The target is YALI0D02453p from Yarrowia lipolytica.

Target sequence: MGMIYIKQAQQEHTSTSQLPLIAGNNSYLGDLLNSDAPPDKQLSAGFFRQLKGEPLKYKYDYDEMKICVEGGMRVSDGTQTVDAKPGDIFYFHDGDEITFDTDDYALNFFVGLRPKGQV

Starting nanobody sequence: QVQLQESGGGLVQAGGSLRLSCAVSGSSFSIYPAGWYRQAPGKQREFVASINRGGYTNYRDSVKGRFTISRDNAKNTVYLQMNSLKPEDTAVYYCNALLLDREHPGEADNYWGQGTQVTVSS

Here is the predicted structure of the unmutated complex.
Amino acid sequence: MGMIYIKQAQQEHTSTSQLPLIAGNNSYLGDLLNSDAPPDKQLSAGFFRQLKGEPLKYKYDYDEMKICVEGGMRVSDGTQTVDAKPGDIFYFHDGDEITFDTDDYALNFFVGLRPKGQV
Amino acid sequence: QVQLQESGGGLVQAGGSLRLSCAVSGSSFSIYPAGWYRQAPGKQREFVASINRGGYTNYRDSVKGRFTISRDNAKNTVYLQMNSLKPEDTAVYYCNALLLDREHPGEADNYWGQGTQVTVSS
Repeated sequence: MGMIYIKQAQQEHTSTSQLPLIAGNNSYLGDLLNSDAPPDKQLSAGFFRQLKGEPLKYKYDYDEMKICVEGGMRVSDGTQTVDAKPGDIFYFHDGDEITFDTDDYALNFFVGLRPKGQV
Repeated sequence: QVQLQESGGGLVQAGGSLRLSCAVSGSSFSIYPAGWYRQAPGKQREFVASINRGGYTNYRDSVKGRFTISRDNAKNTVYLQMNSLKPEDTAVYYCNALLLDREHPGEADNYWGQGTQVTVSS
């Protein structure tokens, strides 16, 4: 199978009308790409948009890497808090409990080791 | 231009069955991974089932054993067979898929259908 690419994904697939609301009234996340592998080896990639409001508290039961691409957010694992800016990359381990918060908005691209839709 | 179109929704009594279809308009596109989501009034859109190109499926716990996602690549269609329906399954059901454009090898894009209403009466 050759390379798969989506043109202008950050511009075209990241609005709140396109990304599913996964928590509160302000946490939006949707998968765009999913690998062909069995469930325990599937990669799912997409965008996470967090708006101002209730912080998202999320417990990972899979590994995920994430890059902030717009805005900014506070990210805490319970022992440290980081103010993420565009270009910052995170690695969240299976078992991590993470709080995501923002004063305005943040947009992130992620790749997680999980099946499509399991968030 | 290219669109995903859901069909097969309707009104059904509890315990009944429905089969949803999600078809692609346009013969030059093929379905890569696909999923079904649902949204009841005043609630969040929630994941129901997914199928990747390799044929591996995944389900929300509350539908396991009752719903079956499948695909027919020759018809460019994804299905959701819903058995033993309950009133809490009432929602608009949306399909979501990555479509590959055979006229531009490697090029893909993400699409949502417009939804089909499923109403389960008690």

All structures and binding effects described here are predicted by computer rather than measured in a laboratory.

## Design 1: position 33

The P33->D variant is dropped, as it is predicted to bind far worse than the starting baseline. In the binder's CDR1, P33 rests against target N34. With aspartate there, no reliable binding pose emerges, so there are no new contacts to explain the loss.

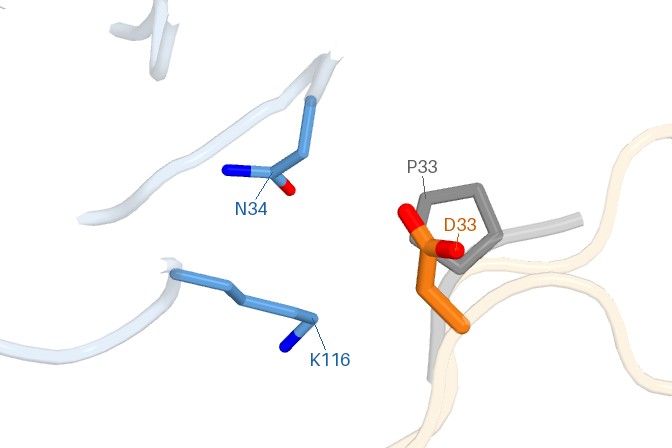
P33->D near target N34 and K116, with the old side chain gray, the new one orange and target residues blue. These views use one predicted model apiece and draw its polar contacts as dashes; the text follows the consensus of the predictions, so the two can differ.

## Design 2: positions 58 and 103

The N58->S + E103->V change helps predicted binding and becomes the baseline. In CDR2, N58 lay against target P115 and Q118. The smaller serine hydrogen-bonds to Q118, as does the backbone of binder Y59. CDR3 position 103 has no steady target contact before or after, so the new bonds are the likelier cause, though neither edit is tested alone.

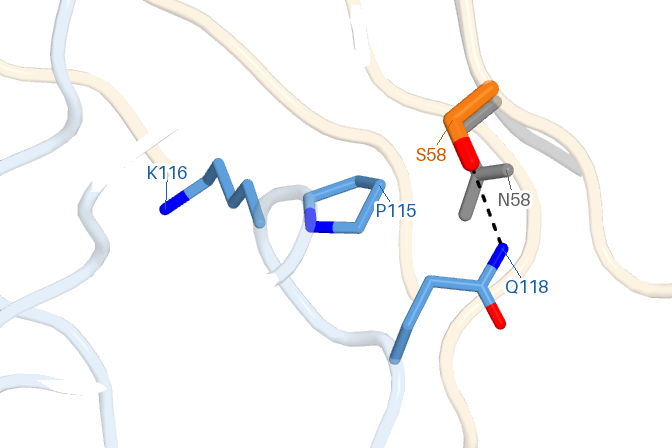
N58->S beside target P115, K116 and Q118.

## Design 3: position 110

The modelled interaction of the N110->P variant gains strength over the baseline, and the edit is kept. In CDR3, N110 touched target L32 and hydrogen-bonded to its backbone. Proline gives up that bond but nestles against target I6, H13 and L32, suggesting that this largely nonpolar patch prefers a compact ring to an amide.

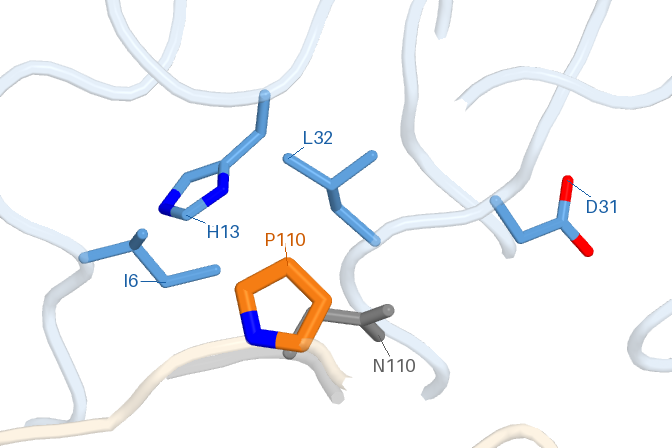
N110->P among target I6, H13, D31 and L32.

## Design 4: position 109

The D109->Y variant shows no real predicted gain or loss, so the baseline stands. Aspartate hydrogen-bonded to target H13, whereas tyrosine finds no lasting partner. That bond apparently contributes little.

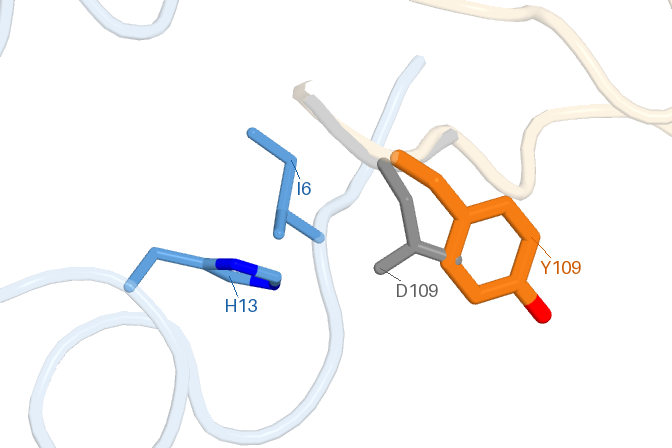
D109->Y near target I6 and H13.

## Design 5: position 33

The P33->D change, now made on the updated baseline, badly hurts predicted binding and is discarded. Proline's contact with target N34 again gives way to an uncertain pose. The edits adopted so far do not make room for this one.

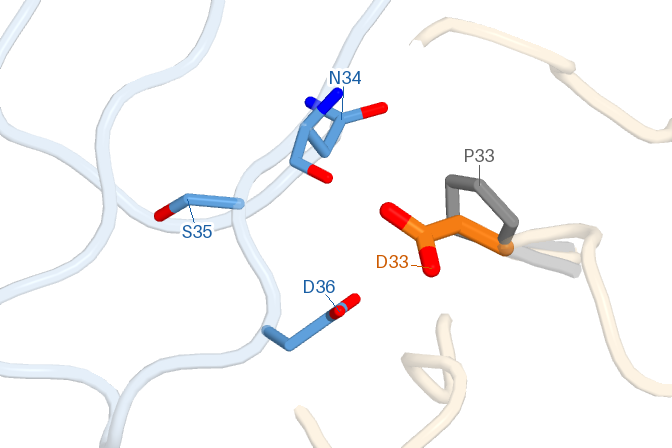
P33->D laid onto the earlier design's pose, with target N34, S35 and D36.

## Design 6: positions 59 and 108

With Y59->K + A108->V, the computed interaction loses much strength against the baseline, which stays. Both positions retain their backbone hydrogen bonds, 59 to target Q118 and 108 to target Y5. Valine adds contact with target I4 and I6, but binder L100 and L98 lose their respective contacts with those residues, and binder D109 loses its bond to target H13. The branched valine may crowd its neighbours, although the lysine could also be responsible.

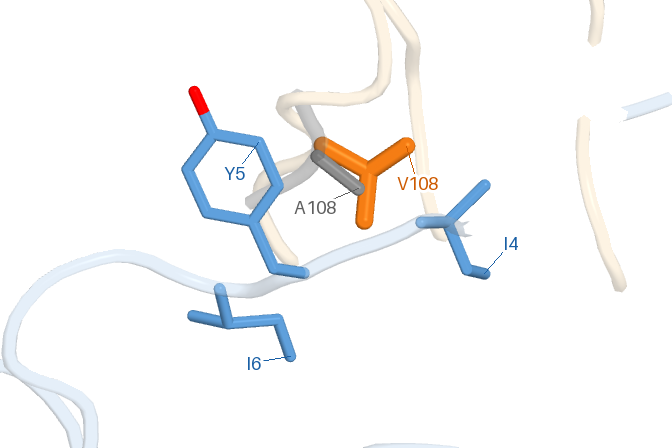
A108->V beside target I4, Y5 and I6.

## Design 7: positions 52 and 106

The N52->D + G106->L variant is predicted to bind far worse and is dropped. Binder N52 hydrogen-bonded to the backbone of target S35, D36 and A37, while binder G106 paired backbone to backbone with target Y5. The variant has no dependable pose. Aspartate might be repelled by D36, or leucine might disfavor a loop shape that glycine allows.

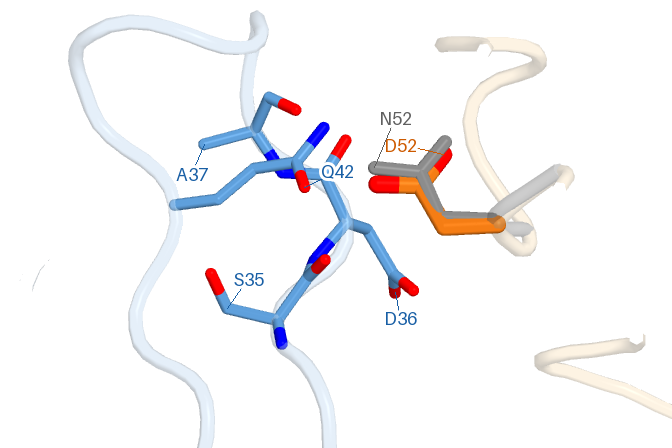
N52->D laid onto the earlier design's pose, with target S35, D36, A37 and Q42.

## Design 8: positions 32 and 33

The Y32->N + P33->D change improves predicted binding, and both edits enter the baseline. D33 preserves proline's contact with target N34, hydrogen-bonds to its backbone and forms a salt bridge with target K116. Binder Y32 had no steady contact in the preceding baseline, and N32 only grazes target I4, N34 and D36.

Aspartate alone fared badly on that same baseline, so its effect depends on its neighbour. Perhaps removing the bulky tyrosine lets CDR1 settle with the acid facing the lysine.

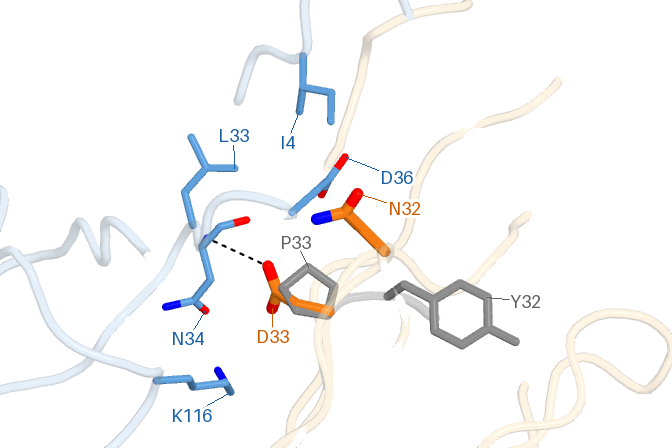
Y32->N + P33->D with target I4, L33, N34, D36 and K116.

## Design 9: positions 35 and 56

The modelled interaction of the G35->E + Y56->A variant is weaker than the baseline's, so neither edit is kept. Glutamate presses on target K116, which glycine hardly reached, while binder D33 loses its hold on target N34. Alanine leaves only glancing contacts where the Y56 ring covered target A37, P38 and P39. Either lost aromatic packing or crowding near K116 could explain the decline.

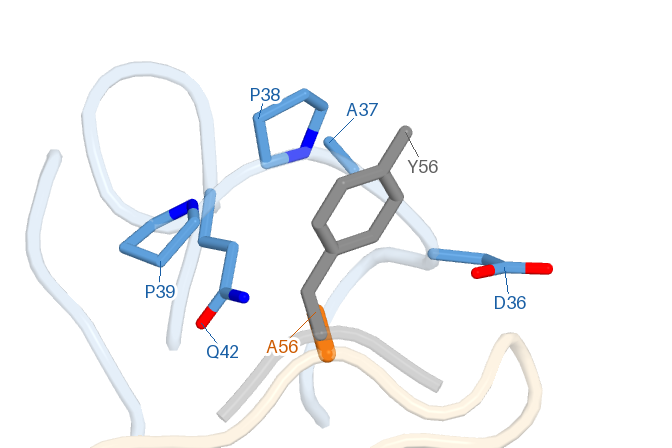
Y56->A beside target A37, P38, P39 and Q42.

## Design 10: positions 101 and 109

The D101->S + D109->Y variant is a keeper, predicted to bind better than the baseline. Position 101 has no steady target contact either way, and tyrosine gives up D109's contacts with target H13. Elsewhere, binder D33 shifts its hydrogen bond from the backbone of target N34 to the side chain, and binder L98 loses touch with target L33.

These contacts do not readily explain the gain. D109->Y was neutral alone, which hints at a role for the serine, but that was on an earlier baseline.

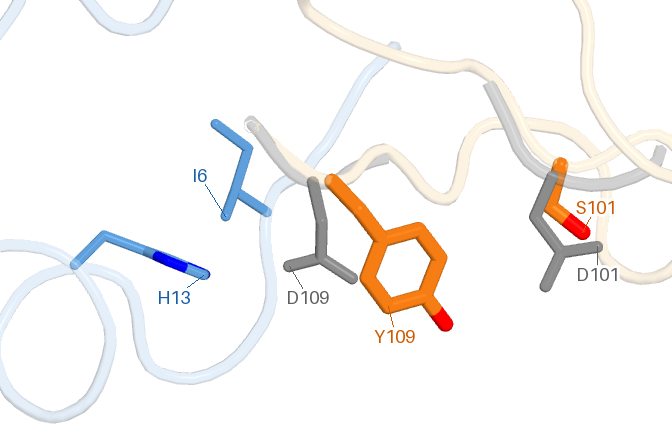
D101->S + D109->Y with target I6 and H13.

## Design 11: positions 32 and 35

The N32->T + G35->R change sharply hurts predicted binding and is rejected. Threonine loses asparagine's faint contacts. Arginine reaches target D31 and hydrogen-bonds to target N34, while binder D33 loses its contacts with N34. The long, positive side chain may displace a useful partner, though the threonine's share is unknown.

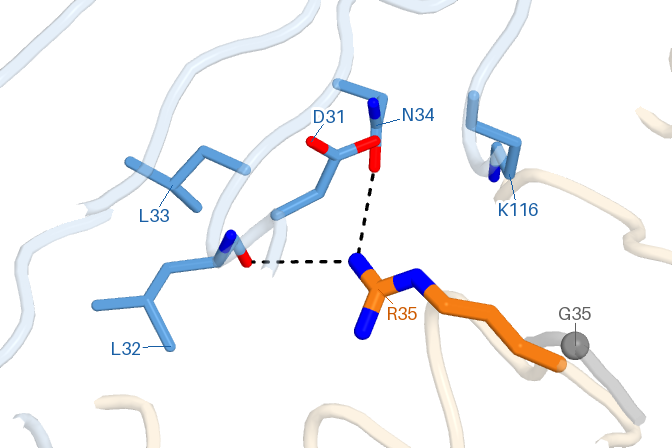
G35->R among target D31, L32, L33, N34 and K116.

## Design 12: position 110

With P110->S, the computed interaction loses strength against the baseline, so proline stays. Serine merely brushes target H13 and L32 and no longer reaches target I6. Both asparagine and serine trail proline here, supporting the idea that this patch rewards nonpolar packing, perhaps helped by proline's rigidity.

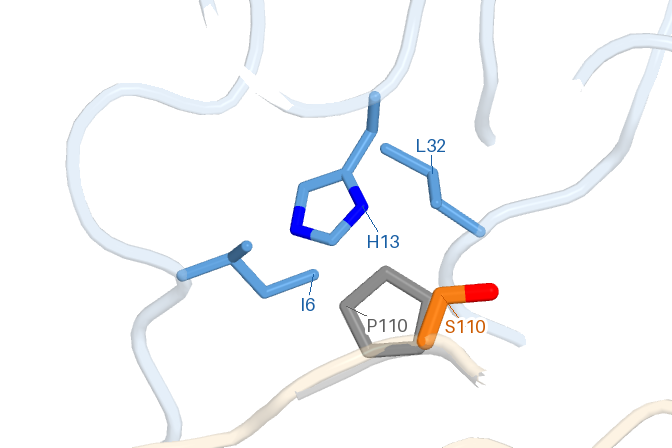
P110->S near target I6, H13 and L32.

## Design 13: positions 35 and 53

The G35->Q + R53->P variant is expected to bind worse and is dropped. Glutamine hydrogen-bonds to target K116, but binder D33 again parts from target N34. Proline still touches target D36, yet lacks arginine's salt bridge to it and its contact with target M1. Either loss could outweigh the new contacts.

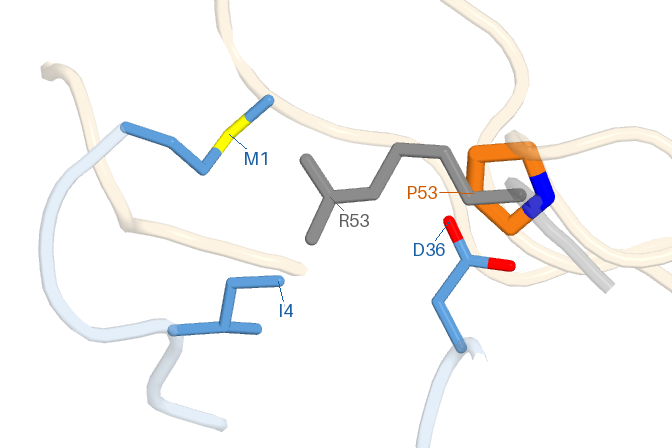
R53->P near target M1, I4 and D36.

## Design 14: positions 59 and 100

The Y59->K + L100->P change greatly harms predicted binding, leaving the baseline in place. Lysine retains the backbone bond to target Q118, while proline loses leucine's packing against target I4 and may distort CDR3. Both designs containing K59 fare very poorly, so the tyrosine may also matter in ways its contacts do not reveal.

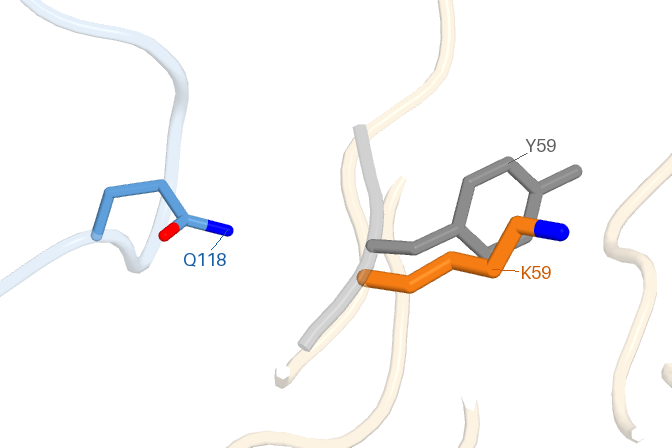
Y59->K beside target Q118.

## Design 15: positions 52 and 100

The modelled interaction of the N52->R + L100->Y variant is far weaker than the baseline's, and the pair is discarded. Arginine trades asparagine's bonds to the target backbone for one to target Q42, and brings positive charge close to target K116. Binder D33 loses both its salt bridge to K116 and its contacts with target N34. Tyrosine maintains contact with target I4 and adds target M1, making arginine the likelier culprit.

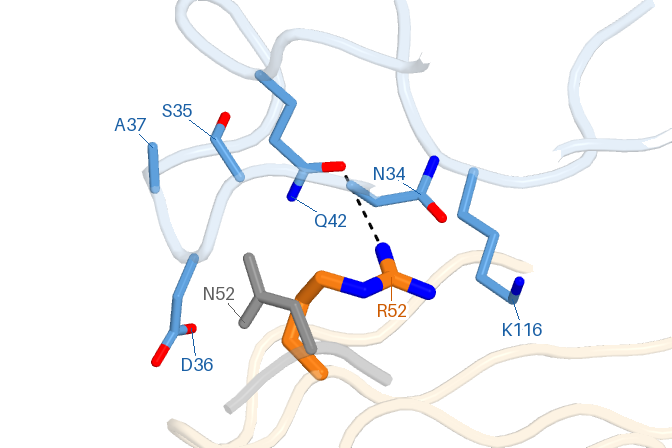
N52->R among target N34, D36, Q42 and K116.

## Design 16: positions 98 and 100

The L98->A + L100->Y variant is predicted to bind worse and is dropped. Alanine loses leucine's contact with target I6 and only skims target L32 and L33. Tyrosine still lies against target I4, while binder D33 loses its bond to target N34. Reduced hydrophobic packing is a plausible cause, but tyrosine is never tested alone.

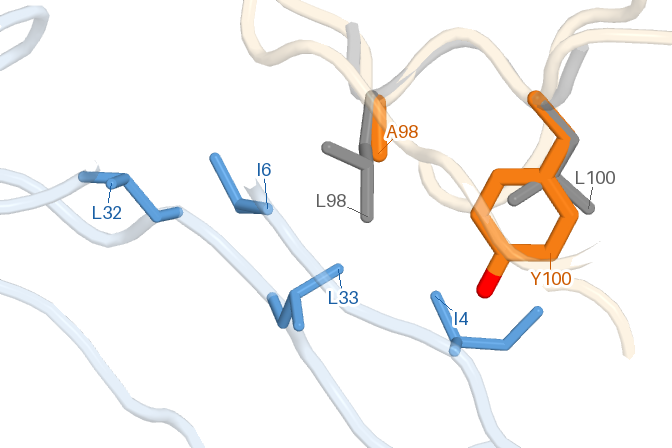
L98->A + L100->Y with target I4, I6, L32 and L33.

## What the predictions favor

Design 10 is the best overall, carrying Y32->N + P33->D + N58->S + D101->S + E103->V + D109->Y + N110->P. It is predicted to bind far better than the starting nanobody, with a confidently modelled interface.

Final sequence: QVQLQESGGGLVQAGGSLRLSCAVSGSSFSINDAGWYRQAPGKQREFVASINRGGYTSYRDSVKGRFTISRDNAKNTVYLQMNSLKPEDTAVYYCNALLLSRVHPGEAYPYWGQGTQVTVSS

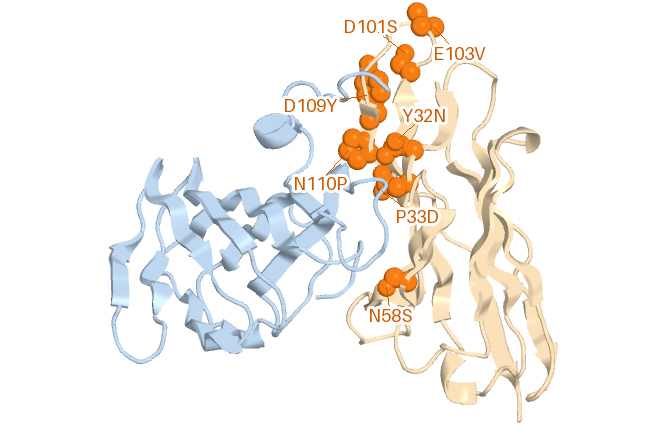
The final complex, with the target pale blue, the binder pale orange and side chains that differ from the start as orange spheres.

Around target N34, D36 and K116, the predictions favor matched polar groups: an aspartate at binder 33 accompanied by asparagine at 32, a neutral amide at 52 to bond with the target backbone, and arginine at 53 opposite D36. Binder S50 and N96 also hydrogen-bond to K116, and a small hydroxyl side chain at 58 appears to suit target Q118.

The target's nonpolar patches appear to want close packing, from binder proline at 110, leucines at 98 and 100, and an aromatic ring at 56. The best design also retains backbone pairing of binder G106 and A108 with target Y5, a salt bridge from binder E107 to target K7, and framework contacts through Q44, F47 and W112.

In the binder, the predictions argue against serine at 110 and against D33 while Y32 remains. With less certainty, because these edits came in pairs, they also discourage enlarging G35, G106 or A108, placing either charge at 52 or lysine at 59, and replacing R53, Y56, L98 or L100.